Designing a minibinder for ribosomal-protein-S5-alanine N-acetyltransferase

The target, from Corynebacterium choanae: MWGCAVGLFGQWFSRLIPRAEHVAGRIGPVTTSTGDVISLRPLALSDANWWCSTRLREEHRLRPVEPTAPQGWVAAHTPRAFYDRFVAVQAARRDGICNALVIEQNGTPVGEVTLGGIERGALQRCWIGYWVAEHATGCHVATIAVALATDIAFHQLGLHRVTATYLENNPASGRVLTRNGYREEGFLVANIHINGQWEDHFLMALTADEFDTTAIARLQEAGIVLPGVPSPGDDEETVTVDQ

The starting binder, 94 residues long: RFSFSNGKSREEVKEFLKKLKPRFKGEDADLLEFMIEDLENNKGIDDEDLIEVIIDLLEFLLDKLEDDSDDDDDDDDDEEDMKIIRELLDFIRR

Predicted complex (target, then binder):
Amino acid sequence: MWGCAVGLFGQWFSRLIPRAEHVAGRIGPVTTSTGDVISLRPLALSDANWWCSTRLREEHRLRPVEPTAPQGWVAAHTPRAFYDRFVAVQAARRDGICNALVIEQNGTPVGEVTLGGIERGALQRCWIGYWVAEHATGCHVATIAVALATDIAFHQLGLHRVTATYLENNPASGRVLTRNGYREEGFLVANIHINGQWEDHFLMALTADEFDTTAIARLQEAGIVLPGVPSPGDDEETVTVDQ
Amino acid sequence: RFSFSNGKSREEVKEFLKKLKPRFKGEDADLLEFMIEDLENNKGIDDEDLIEVIIDLLEFLLDKLEDDSDDDDDDDDDEEDMKIIRELLDFIRR
């Protein structure tokens, strides 16, 4: 279990800027330019089979870029390991520290995006991590999932700053972040133990006021996401279908 | 809120789960066993977190049984299983 700094800063500052404490339901759906329907939802016990089987099948893609599993990849993806992770995730979600969200493509789970390390008070920040199954590695699924999570962080959770890191040898992750407006802020030496070694990462970040529009709206303007129904504040007849 | 601070309540939930486990197979039985083990070992899991996961599993099993009951000729077994689960949920939630 990783990704949550329990209690260190959040307890001290939780009363300064109240917003929603965690993600409670489904986010989206949005439709890609190719017709795929993408949504996010909280992790559930019913995810055990697809999570374990997918991650075991895709060890060769995931293990080289994910934090080292101390007992090995297979041991980290048993039904018991999933259950232990689910218990920890539910606790962290209730405490407002972490939200593990399942990425659905056309109603089928294909990956996860995590809003973790949520710190309130003067910090109002979190980090994002994600993975997608090989059959869903088209640039739009991961890009849209990160956009939805970014918009959750800023507009549902009321955070000010979101960070993400990626490995030098994983530039596809860097492109997903760049497409969502994340800026490179640094280089983290020996940052995380990955697949048996301490690895360096690029540090990417985005703050709430850098754009006047949501991350999803920017993907709509870029032609990646099809136009949706306007928000309640935009329910006038000014909806345009031109891109 | 329901609490396991009374050791009797924790033991009663554990005994319900032990009665329920043999009625399931595969992953569902494994999940029930994991919960029984967590109740027996008290590995520092907060009671509130454990109760919430137990409720989530019981509701998951109910939904699964309701779907199978609609499509399956074994309705009597599924109905008895659902009754046991509902009794445990009522016990936990009172």
């Amino acid at each position: 279990m990783w990704g949550c700094a329990v209690g260190l800063f959040g307890q001290w500052f939780s009363r300064l800027i109240p917003r929603a404490e965690h993600v409670a339901g489904r986010i989206g759906p949005v439709t890609t330019s190719t017709g795929d329907v993408i949504s996010l939802r909280p992790l559930a016990l019913s995810d055990a089979n697809w999570w374990c089987s997918t991650r075991l099948r895709e060890e060769h893609r995931l293990r080289p870029v994910e934090p080292t599993a101390p007992q090995g990849w297979v041991a980290a993806h048993t039904p018991r390991a999933f259950y232990d992770r689910f218990v920890a995730v539910q606790a962290a979600r209730r405490d407002g520290i972490c939200n593990a969200l399942v990425i659905e493509q056309n109603g089928t789970p294909v990956g996860e995006v995590t809003l973790g390390g949520i710190e309130r008070g003067a910090l109002q920040r979190c980090w994002i991590g994600y993975w997608v199954a090989e059959h869903a590695t088209g640039c739009h699924v991961a890009t849209i999932a990160v956009a939805l999570a970014t918009d959750i962080a800023f507009h549902q959770l009321g955070l000010h700053r979101v960070t993400a890191t990626y490995l030098e040898n994983n530039p596809a992750s860097g492109r997903v972040l760049t497409r969502n407006g994340y800026r490179e802020e640094g280089f983290l030496v020996a940052n995380i133990h990955i697949n048996g070694q301490w690895e360096d990462h690029f540090l990417m970040a985005l703050t709430a006021d850098e754009f006047d529009t949501t991350a999803i709206a920017r993907l709509q303007e870029a032609g990646i996401v099809l136009p949706g129904v306007p928000s309640p504040g935009d329910d006038e007849e000014t909806v345009t279908v031109d891109q | 809120r329901f609490s396991f601070s009374n050791g009797k309540s924790r033991e009663e939930v554990k005994e319900f789960l032990k009665k329920l486990k043999p009625r399931f197979k595969g992953e569902d039985a494994d999940l029930l066993e994991f919960m029984i083990e967590d109740l027996e070992n008290n590995k520092g899991i907060d009671d509130e977190d454990l109760i919430e996961v137990i409720i989530d599993l019981l509701e998951f099993l109910l939904d699964k049984l309701e779907d199978d009951s609609d499509d399956d000729d074994d309705d009597d077994d599924d109905e008895e299983d659902m009754k046991i689960i509902r009794e445990l949920l009522d016990f936990i939630r009172r």

The site is a mostly helical patch formed by the target's Ala44 to Asn49 and Pro79 to Arg94, mixing nonpolar and aromatic side chains with charged ones. The binder faces it with its second and third helices and the loop between them. All structures and binding effects described here come from computation, not from measurement. Every replacement is in the binder, and each mutant is made from and compared with the reference, the best design so far, which at first is the starting binder.

1. What do glutamate in place of Asp49 and tryptophan in place of Leu50 do? The mutant is predicted to bind more weakly. Binder Asp49 packs against target Ala91 and forms a salt bridge with target Arg94, whereas the longer glutamate keeps only the packing. Tryptophan, like leucine, merely grazes target Tyr83, so its bulk adds little contact. Either replacement could be responsible.

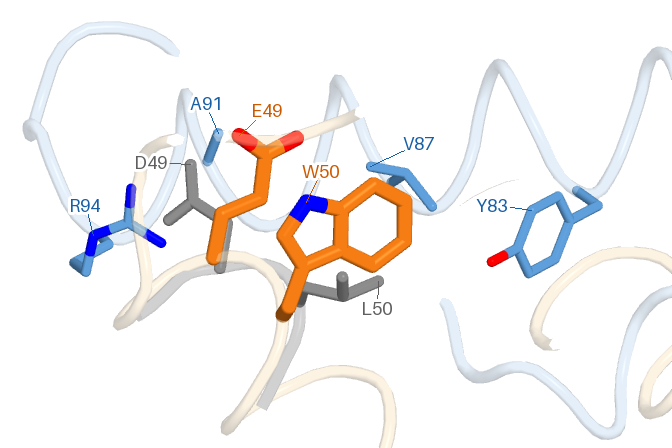
Replacements at binder Asp49 and Leu50 near target Tyr83, Ala91 and Arg94, with the old binder overlaid on the new pose, old side chains gray, new ones orange and target residues blue. Throughout, dashed lines are the polar contacts of just the one model drawn; only those that persist from model to model count as bonds in the text.

2. How does the binder fare with isoleucine in place of Phe34, glutamate in place of Asp38 and asparagine in place of Asp49? Predicted binding is much weaker, and no reliable pose emerges. In the reference, Phe34 lies against target Pro79, Arg80 and Tyr83, while Asp38 pairs with that arginine and hydrogen-bonds to that tyrosine. Changing both may disrupt this cluster, but the three effects cannot be separated.

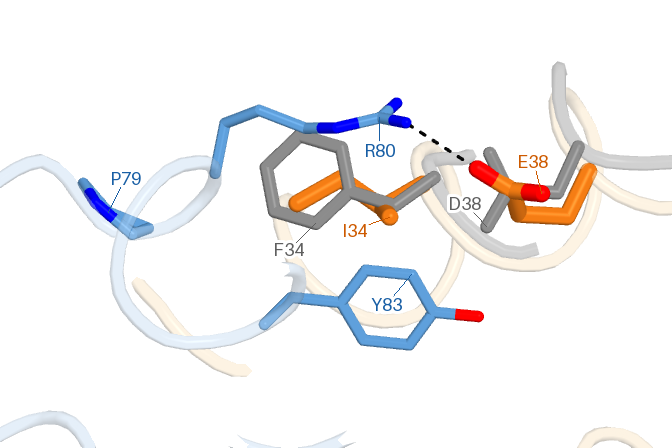
Isoleucine in place of Phe34 and glutamate in place of Asp38, with target Pro79, Arg80 and Tyr83.

3. What follows from phenylalanine in place of Val53, in the third helix? This mutant is predicted to bind more weakly. The valine nestles against target Tyr83, Phe86 and Val87, and the phenylalanine loses touch with the tyrosine. The space probably suits a compact side chain better than a ring.

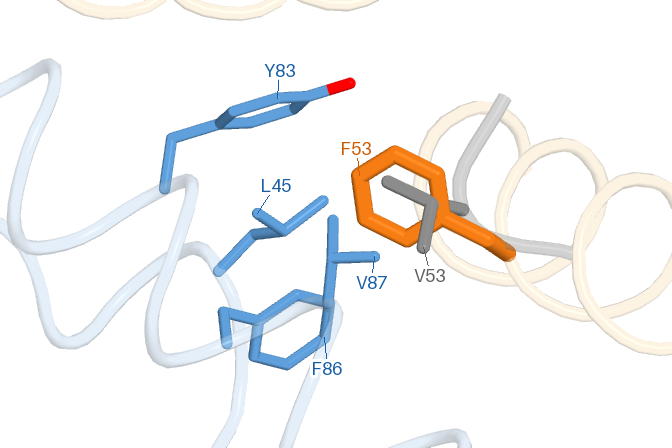
Phenylalanine in place of Val53, with target Tyr83, Phe86 and Val87.

4. And lysine in place of Leu57? The mutant is predicted to bind far more weakly, with its position on the target uncertain. Binder Leu57 makes a nonpolar contact with target Leu45. Lysine would bring a charge to that spot, and the cost of stripping water from it is a likely explanation.

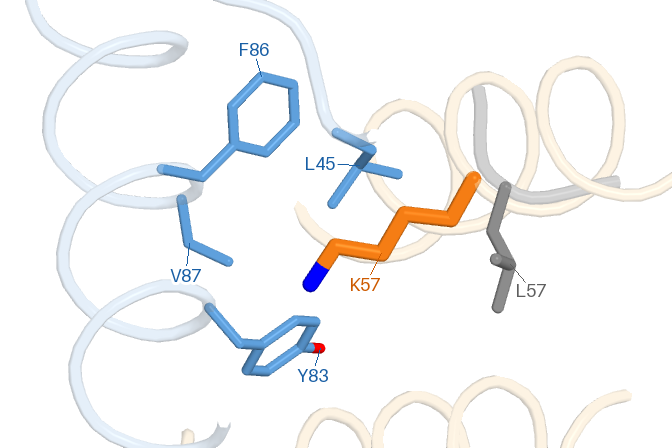
Lysine in place of Leu57, overlaid on the earlier pose, with target Leu45, Tyr83 and Phe86.

5. What happens with valine in place of Phe34 and asparagine in place of Asp49? Predicted binding weakens greatly, and the complex cannot be modelled with confidence. Valine offers much less surface than the ring that covers target Pro79, Arg80 and Tyr83, and neutral asparagine cannot form a salt bridge with target Arg94. Asp38 is intact here, so changing it is not required for a loss as large as that of mutant 2.

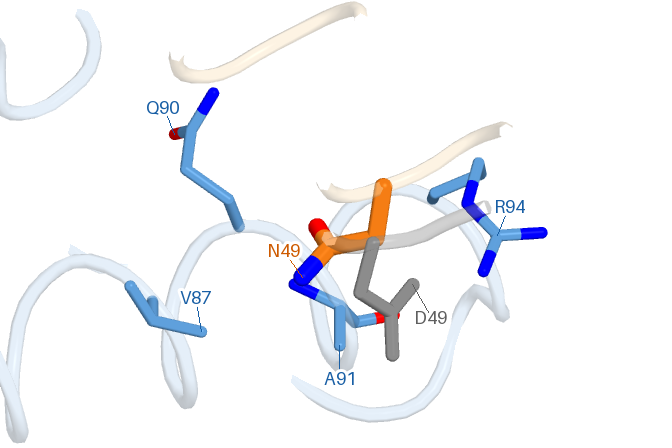
Asparagine in place of Asp49, with target Gln90, Ala91 and Arg94.

6. What is the effect of aspartate in place of Phe34 with tryptophan in place of Met35? The pair is predicted to bind much more weakly and yields no dependable pose. Both original residues rest on target Tyr83. Although target Arg80 is near, aspartate cannot supply a ring's nonpolar packing, and tryptophan may crowd the tyrosine. Neither explanation is tested separately.

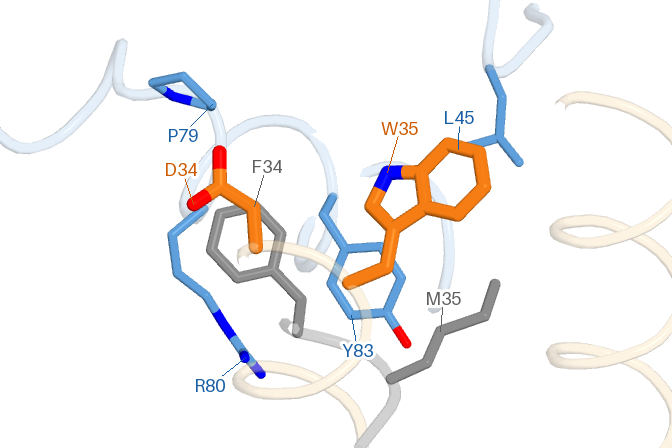
Aspartate in place of Phe34 and tryptophan in place of Met35, overlaid on the earlier pose, with target Pro79, Arg80 and Tyr83.

7. How does phenylalanine in place of Leu31, in the second helix, affect the binder? It is predicted to bind more tightly. The ring keeps the leucine's contacts with target Leu45 and Tyr83 and also reaches target Ala48, which suggests that it fills spare room in a nonpolar hollow. This mutant becomes the reference.

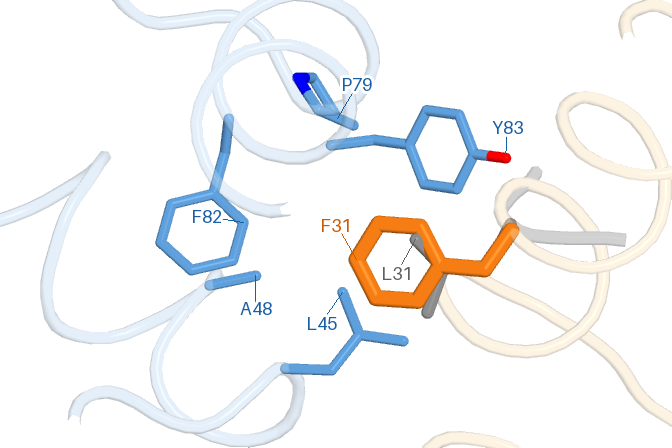
Phenylalanine in place of Leu31, with target Leu45, Ala48, Pro79 and Tyr83.

8. What comes of leucine in place of Met35 and valine in place of Asp49? Predicted binding is about the same. Leucine only brushes target Tyr83, where methionine packs against it. Valine gives up the salt bridge to target Arg94 but touches target Gln90 as well as Ala91. The pose shifts, bringing binder Ile45 against target Val87 and binder Asp56 against target Phe86, while binder Val53 leaves target Gln90. Gains and losses may cancel, and the reference stands.

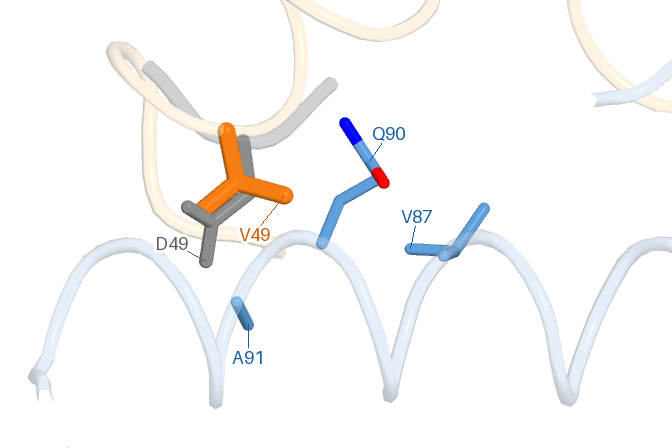
Valine in place of Asp49, the old binder overlaid on the new pose, with target Val87, Gln90 and Ala91.

9. What does tryptophan in place of Phe34 do? The mutant is predicted to bind more weakly. Both rings pack against target Pro79, Arg80 and Tyr83, so these contacts do not explain the loss. The larger ring may fit less comfortably, and binder Asp49 now lies near the like charge of target Asp95.

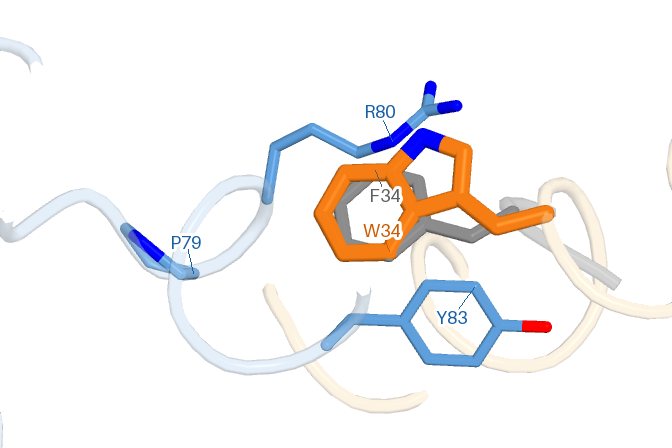
Tryptophan in place of Phe34, with target Pro79, Arg80 and Tyr83.

10. And tryptophan in place of Phe60, in the third helix? Predicted binding is essentially unchanged. Either ring rests on target Ser46, so the extra bulk seems to be tolerated without finding a new partner. The reference keeps its phenylalanine.

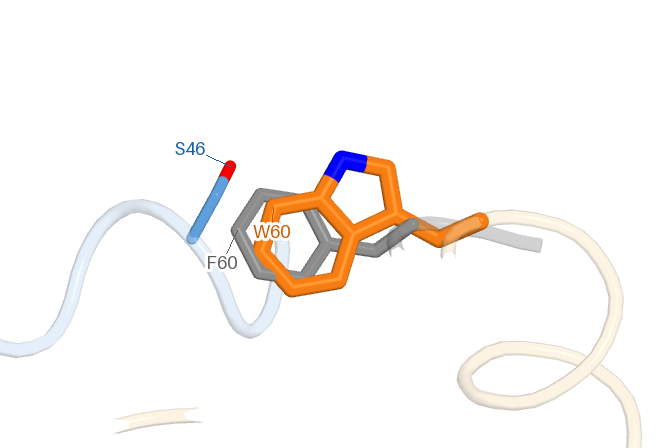
Tryptophan in place of Phe60, with target Ser46.

11. What results from valine in place of Asp49, tryptophan in place of Phe60 and alanine in place of Leu65? Together they are predicted to tighten binding. Valine again trades the salt bridge with target Arg94 for packing across target Gln90 and Ala91. Tryptophan stays on target Ser46, and binder position 65 has no lasting contact before or after. Binder Ile45 gains target Val87, and binder Asp56 switches its hydrogen bond from target Gln90 to the backbone of target Leu45. This comparison cannot divide the credit, and all three replacements pass into the new reference.

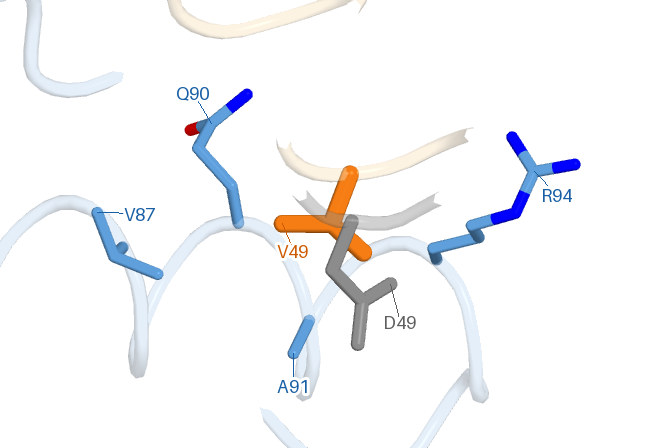
Valine in place of Asp49, with target Gln90, Ala91 and Arg94.

12. What happens with aspartate back in place of Val49? This mutant is predicted to bind more weakly, so valine stays. The salt bridge to target Arg94 returns, but the packing on target Gln90 goes. This single reversal shows that valine contributes in this background, perhaps because an exposed salt bridge, competing with water, is worth less than close nonpolar packing.

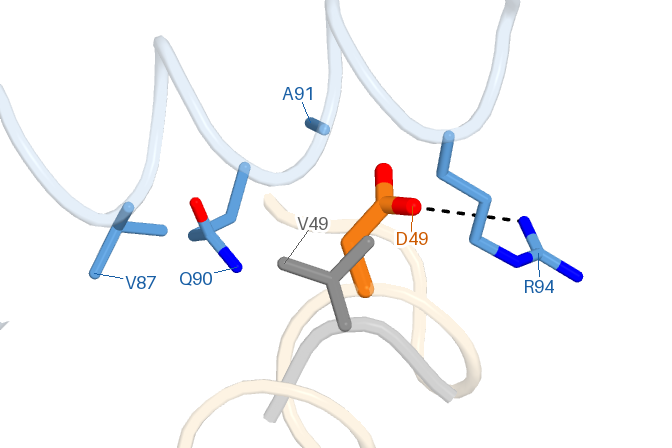
Aspartate in place of Val49, with target Gln90, Ala91 and Arg94.

13. How do glutamate in place of Asp38, leucine in place of Ile45 and tryptophan in place of Glu52 fare? The mutant is predicted to bind far more weakly and has no trustworthy pose. In the reference, Asp38 engages target Arg80 and Tyr83, Ile45 sits on target Val87, and Glu52 pairs with target Arg94. Tryptophan removes that last charge pairing, while the other replacements alter reach or branching. Any of them could matter.

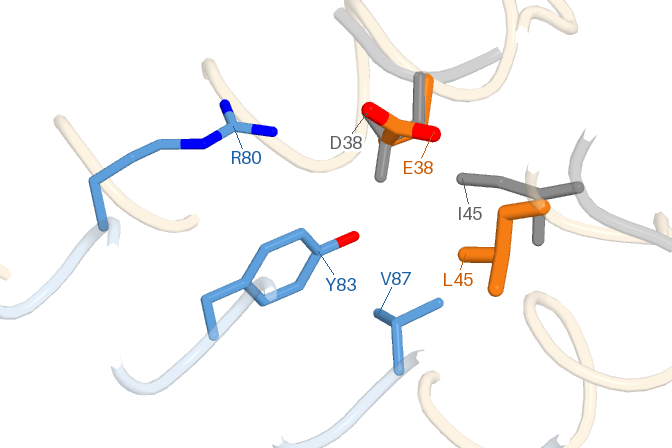
Leucine in place of Ile45 and glutamate in place of Asp38, overlaid on the earlier pose, with target Arg80, Tyr83 and Val87.

14. What about glutamate in place of Asp28 and leucine in place of Met35? The mutant is predicted to bind more tightly and becomes the reference. Binder position 28 has no persistent contact either way, and leucine packs on target Tyr83 as methionine does. Binder Trp60 gains target Leu45, while binder Glu48 loses a salt bridge to target Arg94. These contacts do not clearly explain the gain. Glutamate generally favors helices more than aspartate and may steady the second helix, but neither replacement is tested alone.

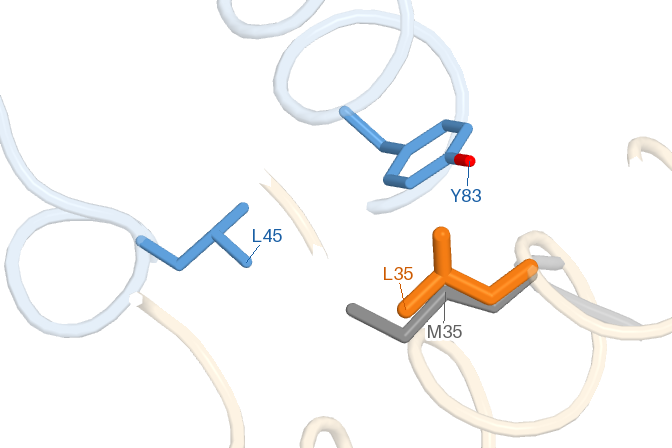
Leucine in place of Met35, with target Leu45 and Tyr83.

15. What is the effect of alanine in place of Lys14, tryptophan in place of Phe34 and alanine in place of Asp78? Much weaker binding is predicted, with no convincing pose. Of the original residues, only Phe34 steadily touches the target. Given mutant 9, tryptophan is the natural suspect, though the alanines could affect the binder's first and fourth helices.

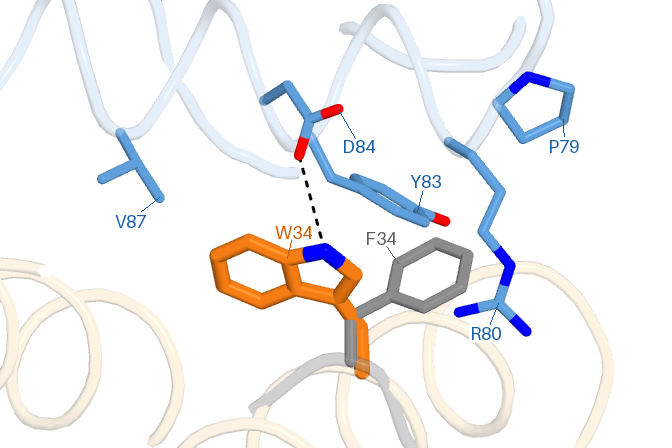
Tryptophan in place of Phe34, with target Pro79, Arg80 and Tyr83.

16. How does the current reference respond to tryptophan in place of Phe34 alone? It is predicted to bind far more weakly. The ring leaves target Pro79 and reaches target Asp84 and Val87, and the pose shifts. Binder Phe31 loses target Ala48 and Pro79, and binder Glu27 loses its hydrogen bond to the backbone of target Asn49, although binder Glu48 regains its salt bridge with target Arg94. The larger ring appears to unseat its neighbors, and could by itself account for mutant 15.

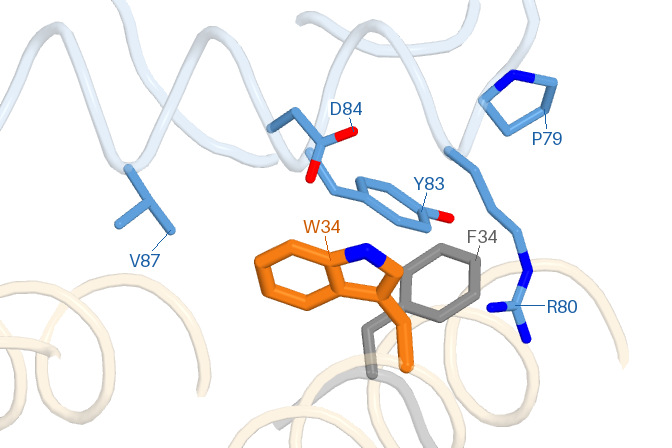
Tryptophan in place of Phe34, with target Pro79, Arg80, Tyr83, Asp84 and Val87.

The best design is mutant 14, which carries Glu28, Phe31, Leu35, Val49, Trp60 and Ala65. It is predicted to bind far more tightly than the starting binder, with a confidently modelled interface.

Its sequence: RFSFSNGKSREEVKEFLKKLKPRFKGEEADFLEFLIEDLENNKGIDDEVLIEVIIDLLEWLLDKAEDDSDDDDDDDDDEEDMKIIRELLDFIRR

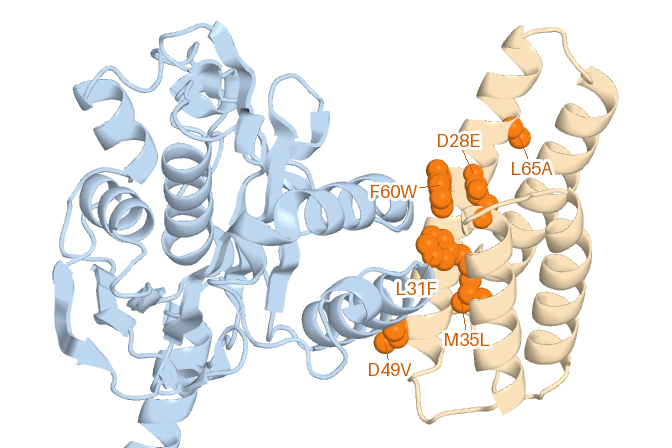
The final complex, with the target pale blue, the binder pale orange and side chains that differ from the start as orange spheres.

The predictions favor a nonpolar core of well-matched side chains around target Leu45 and Tyr83. That means phenylalanine at binder position 31, reaching target Ala48, and phenylalanine at 34, against target Pro79 and Arg80. The binder also does best with compact valines at 49 and 53 along target Phe86 to Ala91, and leucine at 57 on target Leu45. Binder position 35 accepts methionine or leucine, and 60 accepts phenylalanine or tryptophan.

Around this core, the best model pairs binder Glu37 and Asp38 with target Arg80 and binder Glu52 with target Arg94, while binder Glu27 and Asp56 hydrogen-bond to the target's backbone. None of these is tested alone. The predictions argue against tryptophan at binder position 34, phenylalanine at 53, lysine at 57, and giving up valine at 49 for a salt bridge. Smaller residues at 34 and glutamate at 38 also look risky, though they appear only alongside other replacements.